Client: What is the starting design, and how does it sit? The target is an Arc-like DNA binding domain-containing protein from Chloroflexota.

Target sequence: MALQTVTLRLPDLIYRQIERSARRMRRSVEDELVVVVSSALPTLEDLPADIVDDLAQLAYLTDAELWQAARSALSRRDSERMQALLLKRQCEELSTAEEREAKRLAYRSDRTMLVRAQAAVLLKDRGHDISSLRPTLAAA

Starting nanobody, numbered sequentially: EVQLVESGGGLVQTGDSLRLSCAASGSISFIYEMAWFRQAPGKQRELVARVDDDGITDYADFAKVRFTISRDTAKQTVYLQMSSLRPEDTAVYYCAVSRFDTDYWGQGTQVTVSS

Folding the sequences together gives this model.
Amino acid sequence: MALQTVTLRLPDLIYRQIERSARRMRRSVEDELVVVVSSALPTLEDLPADIVDDLAQLAYLTDAELWQAARSALSRRDSERMQALLLKRQCEELSTAEEREAKRLAYRSDRTMLVRAQAAVLLKDRGHDISSLRPTLAAA
Amino acid sequence: EVQLVESGGGLVQTGDSLRLSCAASGSISFIYEMAWFRQAPGKQRELVARVDDDGITDYADFAKVRFTISRDTAKQTVYLQMSSLRPEDTAVYYCAVSRFDTDYWGQGTQVTVSS
């Protein structure tokens, strides 16, 4: 991965916070800044390749297909199962199989949310009024 | 639009095997899940098995031992291998897919298991 150089001017208070953290972690201010920014923002490199491909493919869809994507939601079945696993975890340890299931459901939830968000952005860029995409209790 | 073409149903005897097939065509991008359902006379439609785009499967209790779902992602085709068939497996079997959380259904294929 090629590195890009950016020159920044930071407010003194922010610089001092990063400097203290860098000293504590025994690394340079520059390295600590990269860590802090990376941890605060998701990157495409943190996404599975299939999600990245899905998001890229949305640009080729028709307006009708984008509206369908923008209105999509995690299925009620998957949503209820994910909630059940999360509640169980609060009270006891999940089995190895249940942990894999929870991770998979979280992945599907994240994929759906990203697909919805990107589809909405594309519709807006194409000149559509996307105010109708706000969720309702019936859709939740 | 997604179109679904089911095949492989028919009349068989107790103990026989059948393999159902369902091919998706049309707008086949973003199909995250494919599934088989069945509906026996006088009963509500029930899930038999499902498989997602990672190949993870989930089966109804009655199907866990005797039925196997599989998916060919390149062809967007889903299969149901049914073994040790019993008269209670007699039903119309429906293929279903989910694209953008929109469900598409096949017309169904009859499976009849005689004693």

Consultant: Every structure and outcome here is computed rather than measured. The binder lies across a mostly helical surface. Phe30 in CDR1 and Phe100 in CDR3 pack around the target's Leu58 and Leu61. The binder's Glu33, Asp53 and Arg99 form salt bridges with the target's Arg77, Arg111 and Glu65, respectively.

Client: Would I regret ordering D101N?

Consultant: No, predicted binding improves. In CDR3, Asp101 rests against the target's Ser72, whereas Asn101 hydrogen-bonds to the backbone of target Ala73. The amide can donate a hydrogen bond, unlike the carboxylate, which may suit this loop. D101N enters the baseline.

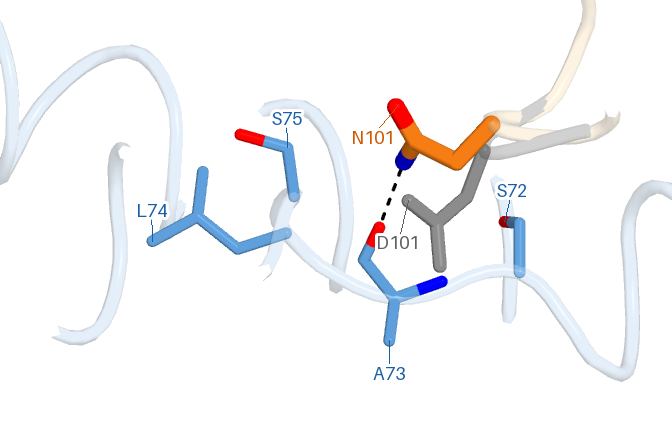
D101N near target Ser72 and Ala73, with the old side chain gray, the new one orange and target residues blue. These views use one predicted model apiece and draw its polar contacts as dashes; the text follows the consensus of the predictions, so the two can differ.

Client: Does F30L+F100W improve recognition?

Consultant: No, modelled recognition worsens. Leu30 keeps the phenylalanine's contacts with target Asp54, Gln57 and Leu58. Trp100 gives up target Leu58 and reaches Ser72 and Val115, while binder Ser29 and Tyr32 gain hydrogen bonds. The extra contacts may not compensate for a poorer fit, but neither edit can be blamed individually.

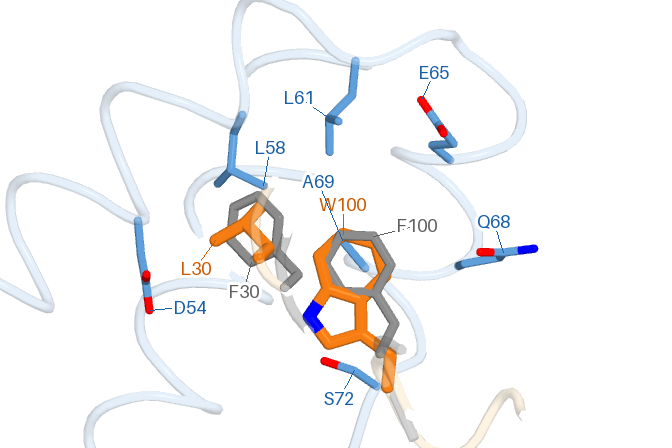
F30L+F100W among target Asp54, Leu58, Leu61 and Ala69.

Client: Is I56L+R99T likely to make the binder stickier?

Consultant: No, it is predicted to be far less sticky, with no reliable pose. In the baseline, CDR2's Ile56 packs on target Arg104 and CDR3's Arg99 pairs with target Glu65. Threonine cannot make that salt bridge, a plausible cost, though the leucine could also contribute.

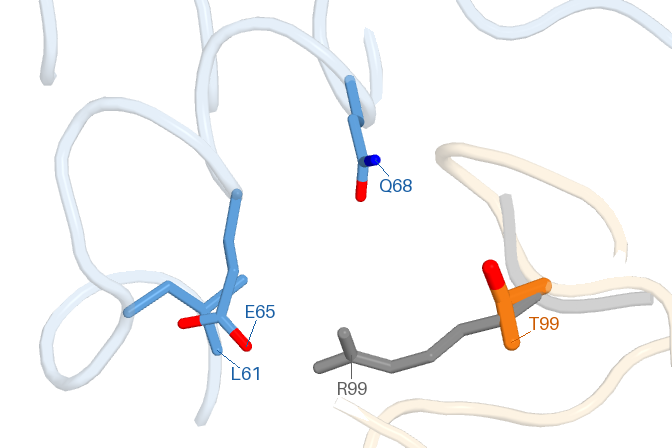
R99T laid onto the earlier pose, near target Leu61, Glu65 and Gln68.

Client: How would you categorise F100Y?

Consultant: Strongly affinity-reducing, by prediction. Phe100 nestles against the target's Leu58, Leu61, Gln68 and Ala69, but the tyrosine mutant finds no convincing placement. This largely nonpolar patch may lack room or a partner for the added hydroxyl.

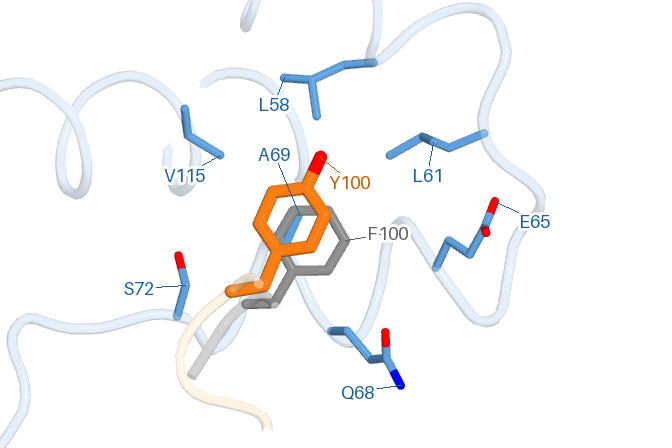
F100Y beside target Leu58, Leu61, Gln68 and Ala69.

Client: Is F100V harmful or helpful to the complex?

Consultant: Very harmful in the model, which leaves the pose uncertain. Valine is hydrophobic but short and branched, so it probably cannot span the patch the ring covers.

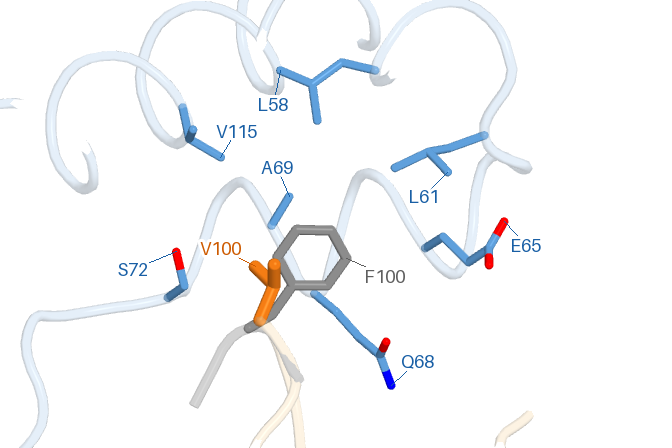
F100V laid onto the earlier pose, near target Leu58, Leu61 and Ala69.

Client: Would Y32N+D58Y be an order to regret?

Consultant: No, computed binding improves. CDR1's Tyr32 only grazes target Arg108 and Val115, and Asn32 grazes just Arg108. CDR2's Asp58 brushes target Arg77, while Tyr58 has no lasting contact. Binder Asp52 also stops packing on Arg108. These contacts don't explain the gain or single out either edit. Both join the baseline.

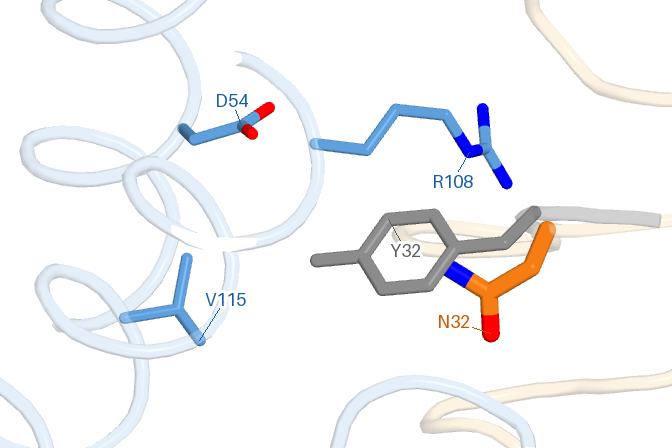
Y32N near target Asp54, Arg108 and Val115.

Client: Is the target better recognised with F100N?

Consultant: No, predicted recognition is far worse, and no dependable pose emerges. Phe100 now lies against target Leu61, Gln68 and Ala69. A small polar amide presumably replaces little of that packing.

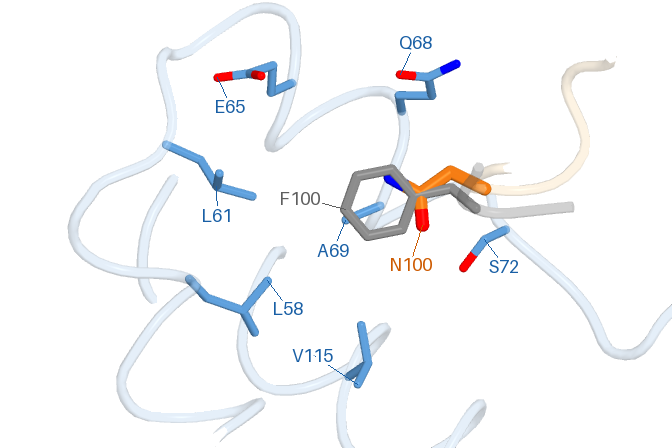
F100N laid onto the earlier pose, near target Leu61, Gln68 and Ala69.

Client: Should F30M+D54P make it stickier?

Consultant: No, expect it to be much less sticky, with no settled placement. Baseline Phe30 covers target Asp54, Gln57, Leu58, Leu61 and Val115. The binder's own Asp54, in CDR2, forms a salt bridge with target Arg108. Methionine trades the flat ring for a flexible chain, while proline removes the charge and constrains the backbone. Either could be responsible.

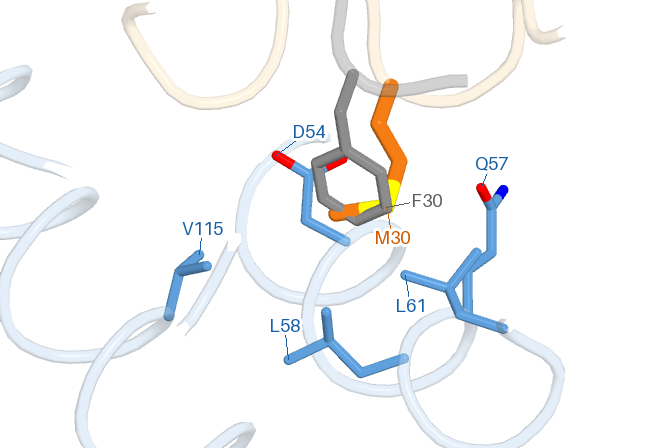
F30M beside target Gln57, Leu58, Leu61 and Val115.

Client: Which affinity category does F30S fall into?

Consultant: Sharply affinity-reducing in the prediction, with no trustworthy pose. Serine is probably too small and polar to cover the target's leucines and Val115 as Phe30 does.

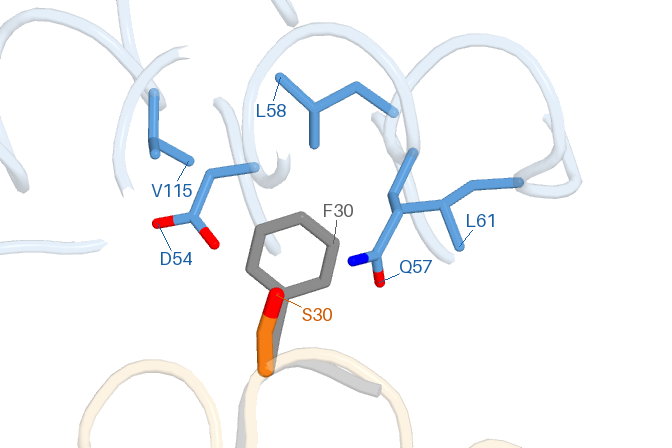
F30S laid onto the earlier pose, near target Leu58, Leu61 and Val115.

Client: Does Y104H help or harm the complex?

Consultant: Neither; it is modelled as roughly neutral. CDR3's Tyr104 hydrogen-bonds to target Gln68, whereas His104 makes no steady contact, and binder Phe100 slips off target Leu61. That hydrogen bond seems dispensable. The baseline keeps tyrosine.

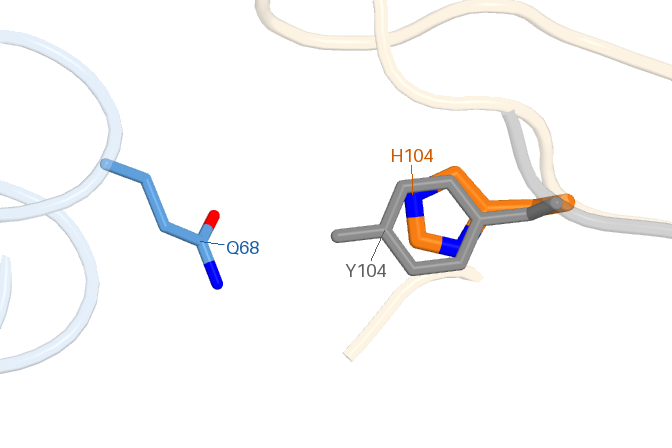
Y104H near target Gln68.

Client: Might I regret D52M+F100L?

Consultant: Probably; predicted binding gets worse. CDR2's Asp52 has a salt bridge with target Arg104, but Met52 merely brushes Asp78, Arg104 and Arg108. Leu100 keeps target Gln68 and Ala69 and swaps Leu61 for Glu65. Binder Phe30 loses target Val115, though Asn101 gains Ser72. The lost charge, the altered packing or both may be the cause.

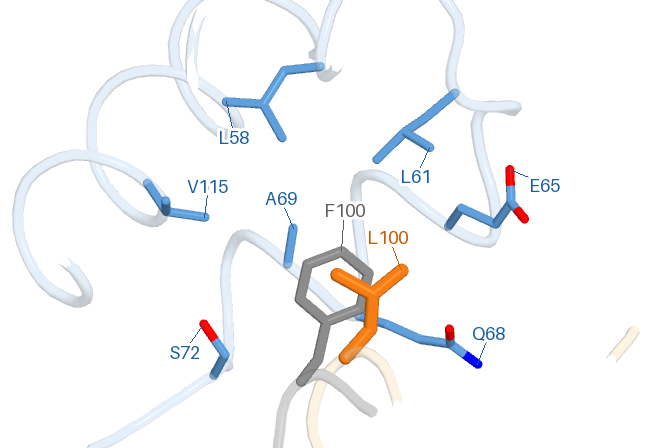
F100L among target Leu61, Glu65, Gln68 and Ala69.

Client: Does E33Y+D54T confer better recognition?

Consultant: No, computed recognition worsens. The binder's Glu33, in CDR1, and Asp54 lose their salt bridges with target Arg77 and Arg108. The pose changes, with Tyr33 against target Met113 and Thr54 hydrogen-bonded to target Gln90. Those acids may together help position the binder.

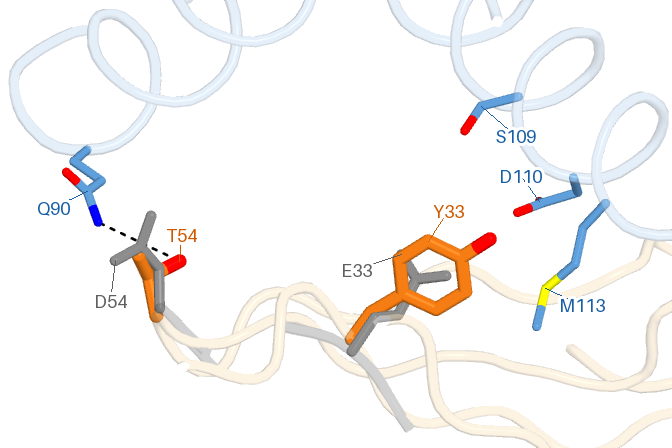
E33Y+D54T near target Gln90 and Met113, with the old binder laid onto the new pose.

Client: Is D54N likely to add stickiness?

Consultant: No, the model makes it far less sticky. Binder Asn54 has no stable contact where aspartate pairs with target Arg108, and the bridge from binder Asp52 to target Arg104 also disappears. Asparagine is nearly the same shape, so the negative charge seems to be what matters.

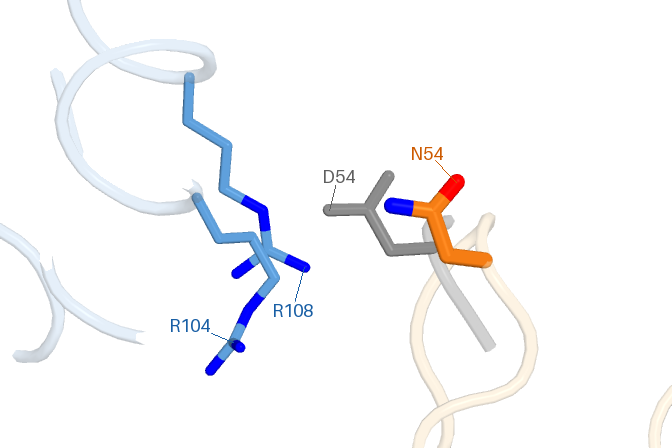
D54N near target Arg104 and Arg108.

Client: How do you classify F30Y?

Consultant: As heavily affinity-reducing, going by the prediction. Tyr30 touches target Asp54 and Arg111, abandoning Gln57, Leu58, Leu61 and Val115. The hydrogen bonds from binder Asn101 to target Ala73 and from binder Tyr104 to target Gln68 go too. The hydroxyl may push the ring off the nonpolar patch and unsettle CDR3.

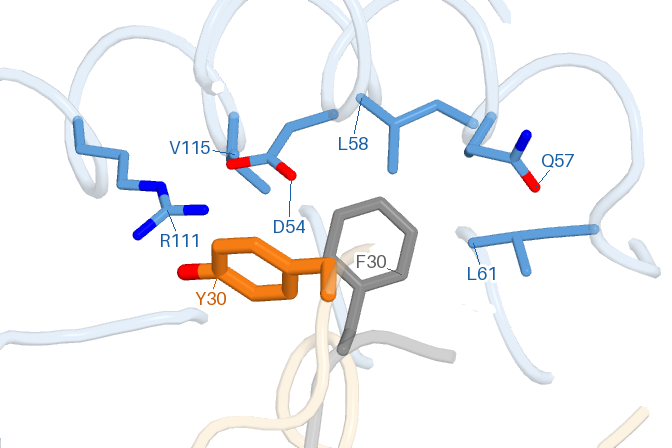
F30Y with target Asp54, Leu58, Leu61 and Arg111.

Client: Is T102Q harmful or helpful?

Consultant: Helpful, as modelled. In CDR3, both Thr102 and Gln102 only skim target Gln68. However, binder Phe100 and Asn101 now pack on target Ser72, while Tyr104 loses its hydrogen bond. The benefit may be indirect, through how the loop settles. T102Q joins the baseline.

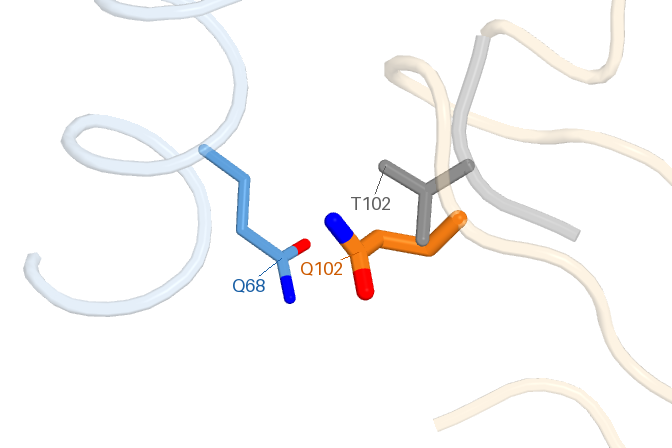
T102Q near target Gln68.

Client: Would I regret ordering F30G?

Consultant: Probably; predicted binding is far worse, with no credible pose. Glycine has no side chain to lay against target Asp54, Gln57, Leu58 and Leu61, and it may also loosen CDR1.

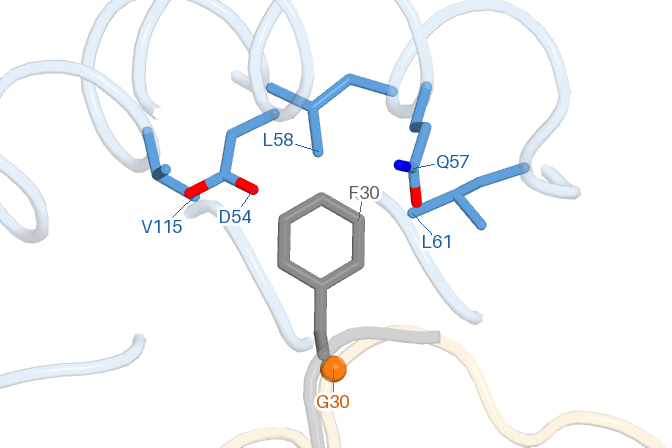
F30G laid onto the earlier pose, near target Gln57, Leu58 and Leu61.

Client: Which design comes out best overall?

Consultant: The one carrying Y32N+D58Y+D101N+T102Q. It is predicted to bind far better than the start, with moderate confidence in its interface.

Final sequence: EVQLVESGGGLVQTGDSLRLSCAASGSISFINEMAWFRQAPGKQRELVARVDDDGITYYADFAKVRFTISRDTAKQTVYLQMSSLRPEDTAVYYCAVSRFNQDYWGQGTQVTVSS

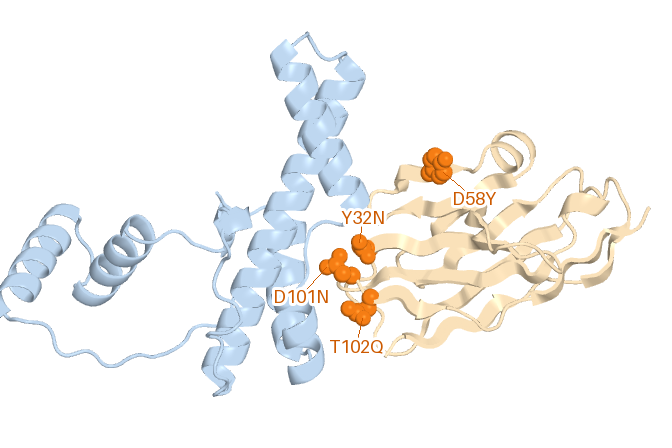
The whole final complex, with the target pale blue, the binder pale orange and side chains that differ from the start as orange spheres.

Client: What does this target want from a binder?

Consultant: The predictions favor phenylalanine at binder positions 30 and 100, covering the target's patch around Leu58, Leu61 and Ala69. Tyrosine or a small residue fares very poorly at either position.

They also favor an acidic CDR2, with binder Asp52, Asp53 and Asp54 facing target Arg104 and Arg108. The evidence is clearest for Asp54. The binder's Glu33 and Arg99 pair with target Arg77 and Glu65 and look worth keeping, though neither is changed alone.

In CDR3, the models prefer Asn101, which hydrogen-bonds to the target's Ala73 backbone, and Gln102 beside it, while position 104 tolerates histidine. Asn32 and Tyr58 are supported only as a pair. Above all, the predictions argue against replacing either phenylalanine or neutralising the acids that face the target's arginines.